Swaps in a minibinder against a MarR family regulator

The target was a MarR family transcriptional regulator from Actinomycetes.

Target sequence: MSTHAQSQAQPQPHADPSQESATYRRYLSAVLLHGHAGAKACGLGATDLYALNVLDLGGPMTPGELGARTGLTTGPTTRLVDRLEAAGYVRRVPSPDDRRKVIVEPVGRPAELDRVLAPARRRLGELLGSYPPEQRAVLFDYFARATEAYREAAEQLRDPEE

Starting binder: SEELDKLFDRARNFDYKNSGLPPALALWFLFLEIYPAAAIEYDNEDLFPKLLRKQNELLEKFDKAGGKDPQAVVDEFRKIFDKVVEEQ

The two are predicted to dock like this:
């Protein structure tokens, strides 16, 4: 919200780019800190919870695909899957297309994880519901485009042209 | 460690002028890349929220000072990082 007294119908005049950048960094930091606190409440590391989110959104996948999406190499990915399987969040099953391949799939959502994450989902759902459909469409257009921009920017940072 | 040193060097040597990002946002992303390596090396999940909060404080000061010299910010964050890991 740009201001809580005037957020309803009209966007506020644009603040300077530095203030917009700081607002955005605060938003991103809040998302990451909530994820970290939620993972800790369930006895998980932050990367573990991120991997579960990747599986929830993308569905079952090979460990190689999961590693690529989480930025992990083969060894760390295997250890992550082992941890999640031991904790009961995922299972390994044979691929329907190639029985020698392994698919990692989520095992239903444990009640504790759902209970921990639900308050933020509820609050954010209420916030999004307060926007007219046209404004929500603009917000989700931003999220979709920003997702691709962040993937490209992150790849540039990890492998800069030298 | 060598891995952490490489990550800080990458942040220090990054071309902020031609990145297309506000310098503070570029710094924020570069510092974020450090936390997985730090979590592995120090086996301490509590480092992340402490360091992220200090990182955000540092970047706010950087913006208020006019957003100049991102290399000095990397050097300052390294001092903060070293202090935090020593206290753990």
């Amino acid at each position: 919200m740009s201001t809580h007294a005037q957020s309803q119908a009209q966007p506020q005049p644009h603040a300077d780019p530095s203030q917009e950048s700081a607002t955005y960094r605060r938003y991103l930091s809040a998302v990451l800190l909530h994820g970290h606190a939620g993972a800790k409440a369930c006895g998980l590391g932050a990367t573990d919870l991120y991997a579960l989110n990747v599986l929830d959104l993308g569905g079952p996948m090979t460990p190689g695909e999961l590693g690529a999406r989480t930025g992990l190499t083969t060894g760390p990915t295997t250890r992550l899957v082992d941890r999640l399987e031991a904790a009961g969040y995922v299972r390994r099953v044979p691929s329907p297309d190639d029985r020698r391949k392994v698919i990692v799939e989520p095992v239903g959502r444990p009640a504790e994880l759902d209970r921990v994450l639900a308050p933020a989902r509820r609050r954010l759902g209420e916030l999004l519901g307060s926007y007219p459909p046209e404004q929500r469409a603009v917000l989700f257009d931003y999220f979709a485009r920003a997702t691709e921009a962040y993937r490209e920017a992150a790849e540039q940072l990890r492998d800069p042209e030298e | 460690s060598e891995e952490l040193d490489k990550l800080f060097d990458r942040a220090r040597n990054f071309d902020y002028k031609n990145s297309g990002l506000p310098p503070a946002l570029a710094l924020w992303f570069l510092f974020l890349e450090i936390y997985p390596a730090a979590a592995i090396e120090y086996d301490n999940e509590d480092l992340f929220p402490k360091l992220l909060r200090k990182q955000n404080e540092l970047l706010e000061k950087f913006d208020k000072a006019g957003g100049k010299d991102p290399q000095a910010v990397v050097d300052e964050f390294r001092k903060i990082f070293d202090k935090v890991v020593e206290e753990q």

All structures and changes in binding were computed predictions, and none was checked by measurement.

1. The first candidate combined E45D and P49F in binder helix 3, and predicted affinity fell. In the starting design, E45 made a backbone hydrogen bond to target H36, and P49 rested against the same histidine. The candidate could not be placed reliably on the target, so neither swap could be singled out.

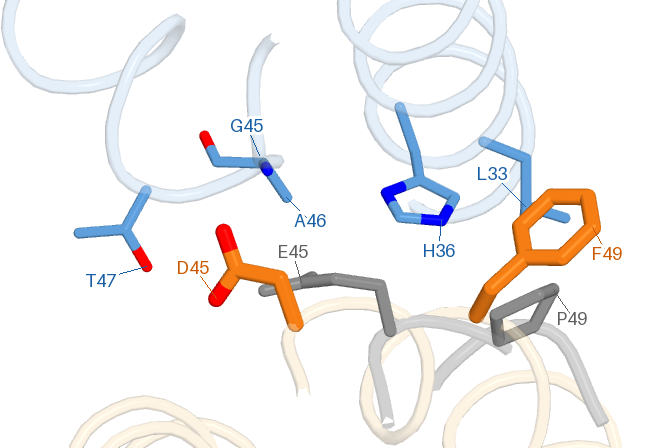
E45D and P49F with target L33, H36 and A46, showing old side chains in gray, new ones in orange and target residues in blue. Dashes in these pictures mark polar contacts in a single prediction; a bond that most other predictions lack is treated as absent in the text.

2. F29E and E33A, in helix 2, were predicted to destabilize the complex. Binder F29 had packed against target Y150 and L157, while E33 had no steady partner. Putting a carboxylate on that hydrophobic patch seemed the likelier cost, although no dependable pose emerged to confirm it.

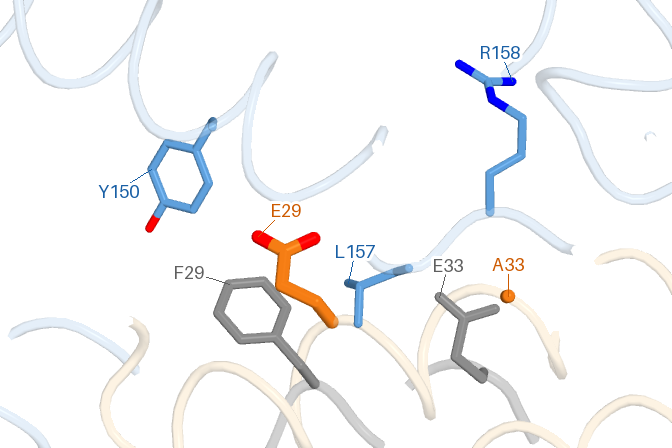
F29E and E33A with target Y150, L157 and R158.

3. With A24M alone, also in helix 2, predicted affinity fell. The alanine had only grazed target S21 and R25. Methionine may have been too long for that space, but its placement was uncertain. The starting design remained the incumbent.

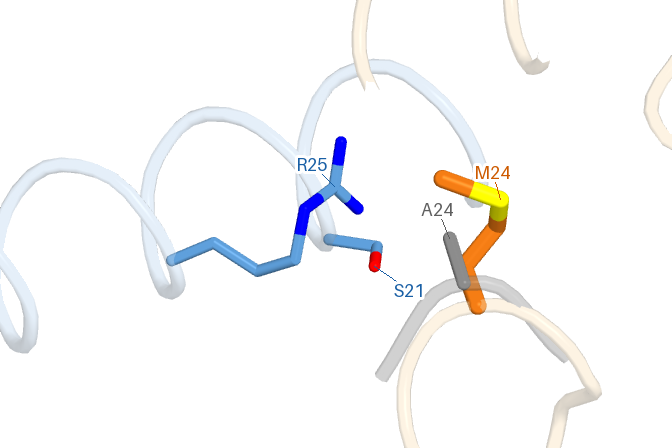
A24M laid onto the earlier design's pose, with target S21 and R25.

4. Pairing R10W in helix 1 with D63V in helix 3 lowered predicted affinity. Binder R10 had hydrogen-bonded to the backbone of target L157 and leaned on R158, and binder D63 had formed a salt bridge with target R25. The new pose was unresolved, but valine could not keep that bridge, and tryptophan would be a poor mimic of a flexible arginine.

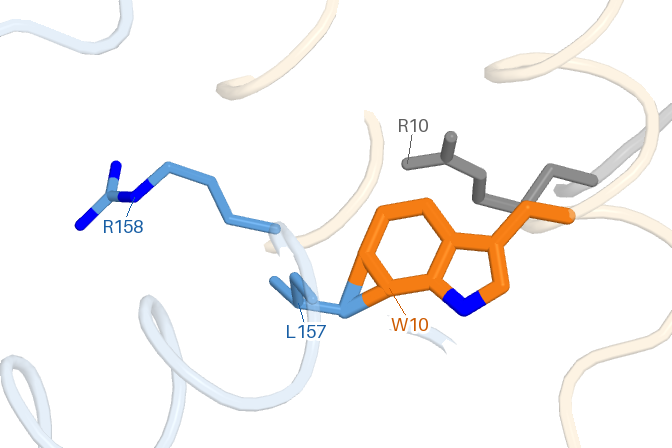
R10W with target L157 and R158.

5. P36R, in helix 2, was predicted to stabilize the complex. The proline had made no lasting target contact. The arginine sat near target R158, an unfavorable pairing of like charges, while binder R53 gained packing against target L33. The arginine's own contacts did not explain the gain; removing a proline may have steadied the helix. This candidate became the incumbent.

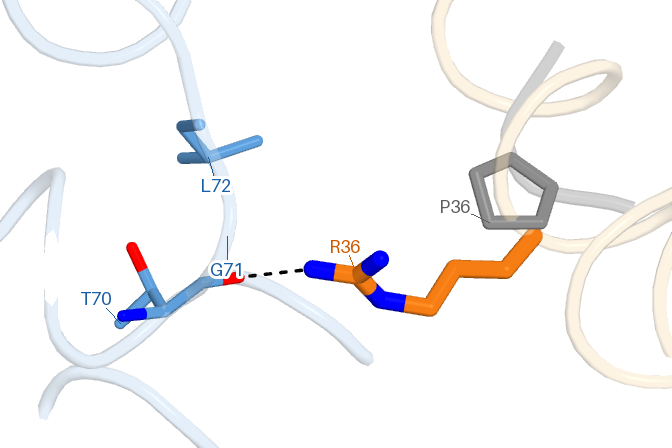
P36R with target T70, G71 and L72.

6. The next candidate carried W28V and P49L, and predicted affinity fell sharply. From helix 2, W28 had spanned target R25, L28 and L32 and hydrogen-bonded to target S29; binder P49 had touched target H36. No reliable pose was found. Valine lacks both the broad ring and the indole NH of tryptophan, a plausible cause, though P49L may have contributed.

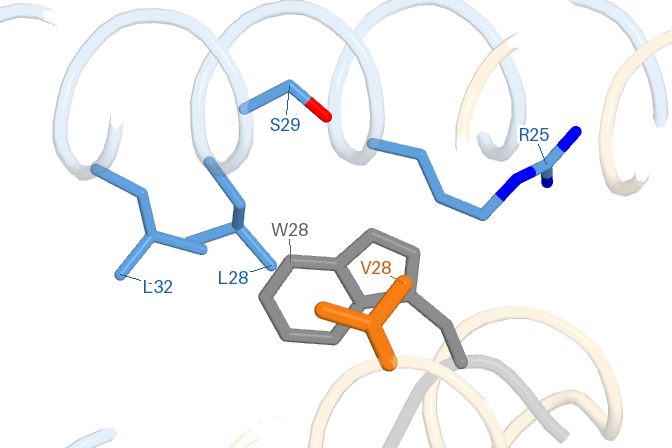
W28V with target R25, L28, S29 and L32.

7. I40D, in helix 2, lowered predicted affinity. The isoleucine had packed against target L72, whereas aspartate found no steady partner. Binder R10, E45 and R53 also lost their packing against target R158, G45 and L33, respectively. A charged group probably suited the surface of that leucine at target position 72 poorly.

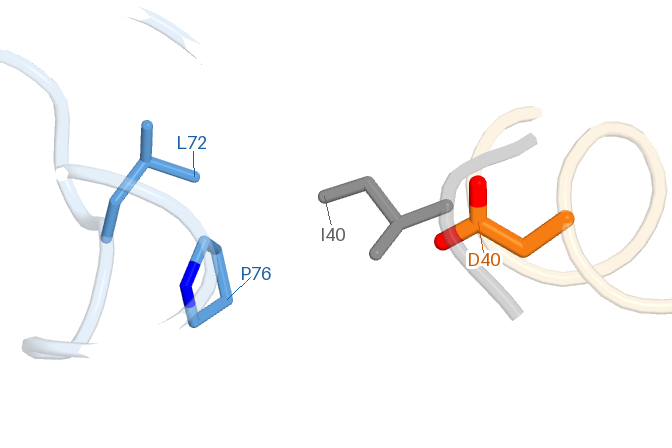
I40D with target L72 and P76.

8. Together, F29L and L52V were predicted to destabilize the complex. Binder F29 had covered target Y150 and L157, and L52 in helix 3 had lain against target S29, L32 and L33. Both replacements were hydrophobic but smaller, suggesting that filling the space mattered at one or both sites. The candidate's pose was too uncertain to check this.

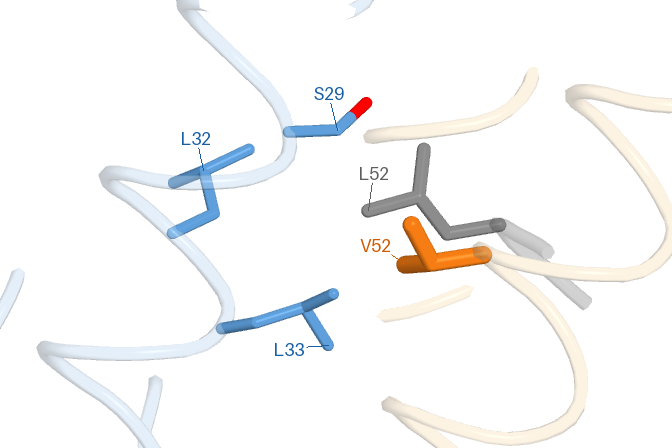
L52V with target S29, L32 and L33.

9. F14P, in a binder loop, came with D63S, and predicted affinity dropped steeply. F14 had rested on target L157, and binder D63 had paired with target R25. No trustworthy arrangement emerged. Losing the aromatic ring, constraining the loop with proline or removing the negative charge could each have been responsible.

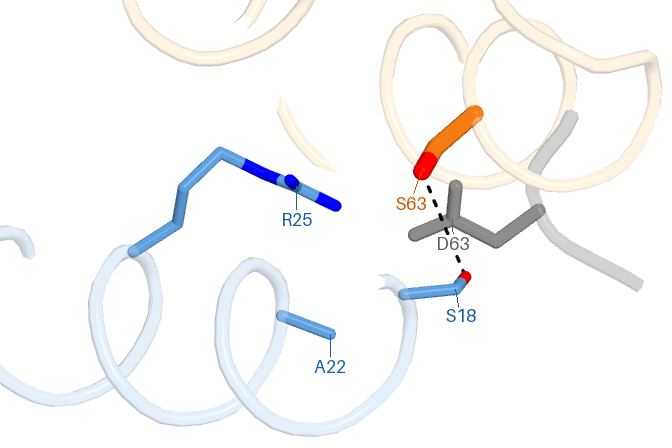
D63S with target S18, A22 and R25.

10. F14R with L25D was predicted to destabilize the complex severely. Binder F14 had contacted target L157, and L25 in helix 2 had packed against target Y24. Both swaps put charges where nonpolar side chains had met the target. The cost of shedding water from those charges was a possible explanation, though the new contacts could not be established.

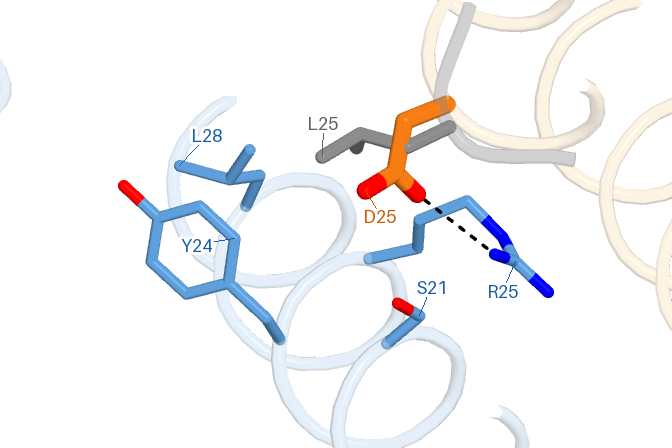
L25D with target S21, Y24, R25 and L28.

11. With E33R and E45D, predicted affinity rose. Binder E33 had only brushed target R158, but R33 packed against target L157 and hydrogen-bonded to the backbones of A154 and L157. Binder D45 kept the contacts with target G45 and A46, and its hydrogen bond to target H36 now came from the side chain instead of the backbone. Binder F48 also gained packing against target A46. Arginine's reach and hydrogen-bond donors plausibly helped, but neither swap was tested alone. Both were carried forward.

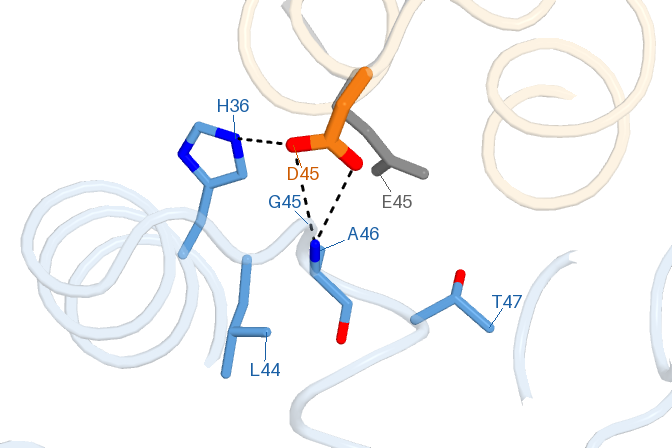
E45D with target H36, G45, A46 and T47.

12. E3Y in helix 1 and Q71K in helix 4 were predicted to stabilize the complex. Where E3 had lacked a steady partner, Y3 packed against target G71 and T73 and hydrogen-bonded to the G71 backbone. Binder position 71 made no lasting contact before or after. The contacts therefore pointed to tyrosine, whose ring and hydroxyl could both engage this target loop, without excluding a role for Q71K. The pair joined the incumbent.

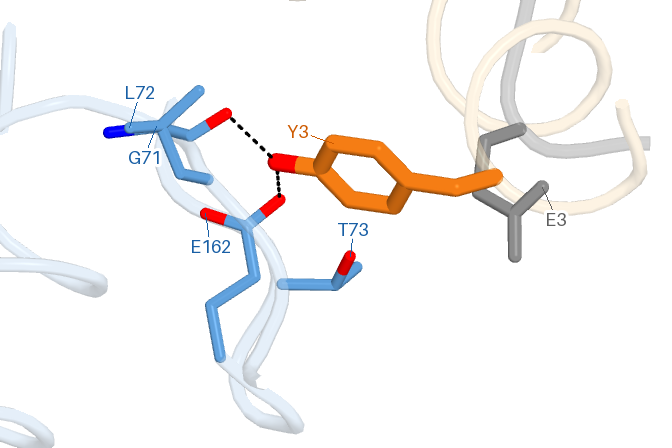
E3Y with target G71, L72, T73 and E162.

13. K6Y in helix 1 plus L30F in helix 2 brought a large fall in predicted affinity. Binder K6 had formed a salt bridge with target E161; Y6 instead packed against and hydrogen-bonded to target D159. Binder F30 still touched target L157, and the bond from binder D45 to target H36 reverted to the backbone. The lost charge pair may have outweighed the new contacts, although the bulkier F30 could also have been costly.

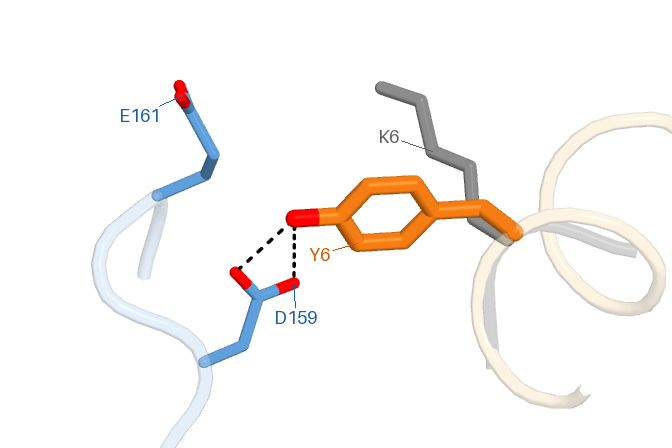
K6Y with target D159 and E161, the old binder laid onto the new pose.

14. When E41Y and L59K were introduced, predicted affinity fell markedly. E41 in helix 2 had lain against target P76, and L59 in helix 3 against target R25. Lysine beside that arginine might have been repelled, but with no credible pose and both swaps present, the cause stayed open.

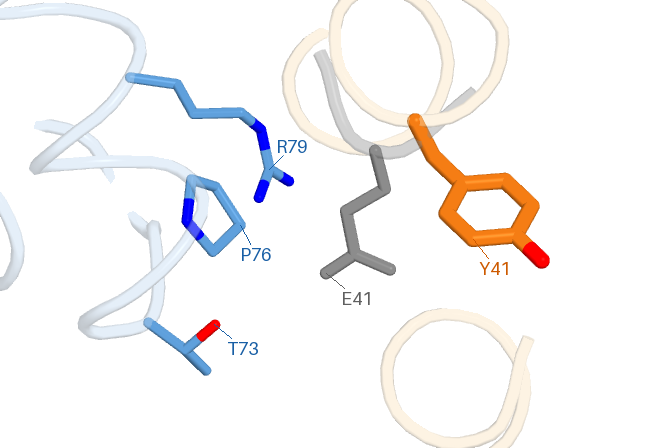
E41Y with target T73, P76 and R79.

15. A candidate with L7P and L32V was predicted to destabilize the complex strongly. L7 in helix 1 had only skimmed target E162, and P7 had no steady contact. In helix 2, V32 still met target L32, as the binder's leucine had. Binder L52 lost its contact with target L32, while binder D45 gained a backbone hydrogen bond to target H36. These modest shifts hardly explained so large a loss; proline may have disrupted helix 1.

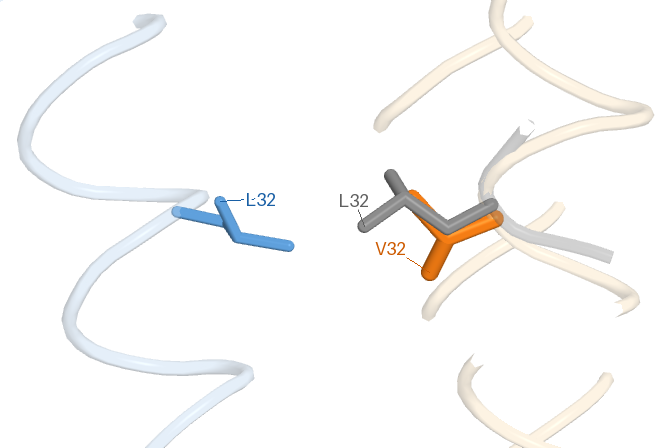
Binder L32V with the target's L32.

16. I40A and D63E raised predicted affinity. Binder I40 had touched target T47, L72 and P76; A40 kept the L72 contact and made a backbone hydrogen bond to target R79. The longer E63 preserved the salt bridge to target R25 and added a hydrogen bond to target S21. Binder E41 gained a backbone hydrogen bond to target R79, and binder D43 a salt bridge to target R83. Alanine may have allowed a closer approach while staying nonpolar, unlike the earlier aspartate, but the credit could not be divided. Both swaps were kept.

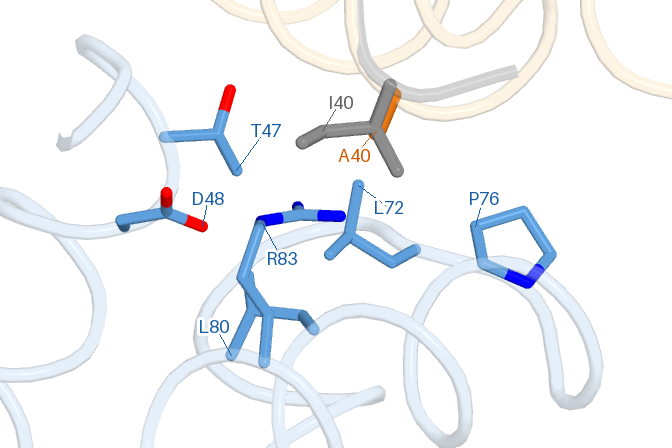
I40A with target T47, L72, P76 and R83.

Candidate 16 was the best design overall, with predicted affinity far above that of the start. It carried E3Y, E33R, P36R, I40A, E45D, D63E and Q71K.

Final binder: SEYLDKLFDRARNFDYKNSGLPPALALWFLFLRIYRAAAAEYDNDDLFPKLLRKQNELLEKFEKAGGKDPKAVVDEFRKIFDKVVEEQ

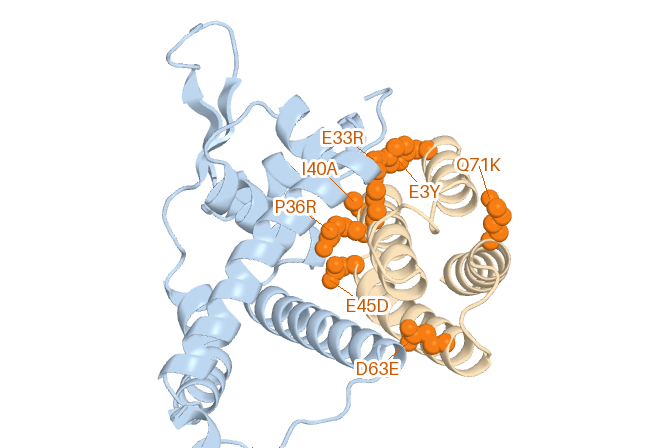
The final complex, with the target in pale blue, the binder in pale orange and side chains that differ from the start as orange spheres.

For this target, the predictions favored a core of large nonpolar side chains. Binder W28, L32, F48 and L52 gathered around target L32, with binder L25, P49 and L59 against target Y24, H36 and R25, respectively. Binder F14, F29 and L30 covered the patch formed by target Y150 and L157.

Around that core, they favored complementary charges: binder K6 and R10 facing target E161 and D159, and binder D43, D46, E60 and E63 facing target R83, K40, R26 and R25. The preferred design also offered hydrogen-bond donors to the target backbone from Y3 and R33, a short acid at 45 for target H36, and a small nonpolar residue at 40 for target L72. Arginine was favored over proline at binder position 36, where it ended up against target T47 and Y50.

The predictions disfavored methionine at binder position 24 and aspartate at 40, each tested alone. Paired swaps gave less direct warnings against shrinking or charging the hydrophobic core, removing the charge at 6 or 63, and introducing proline at 7 or 14.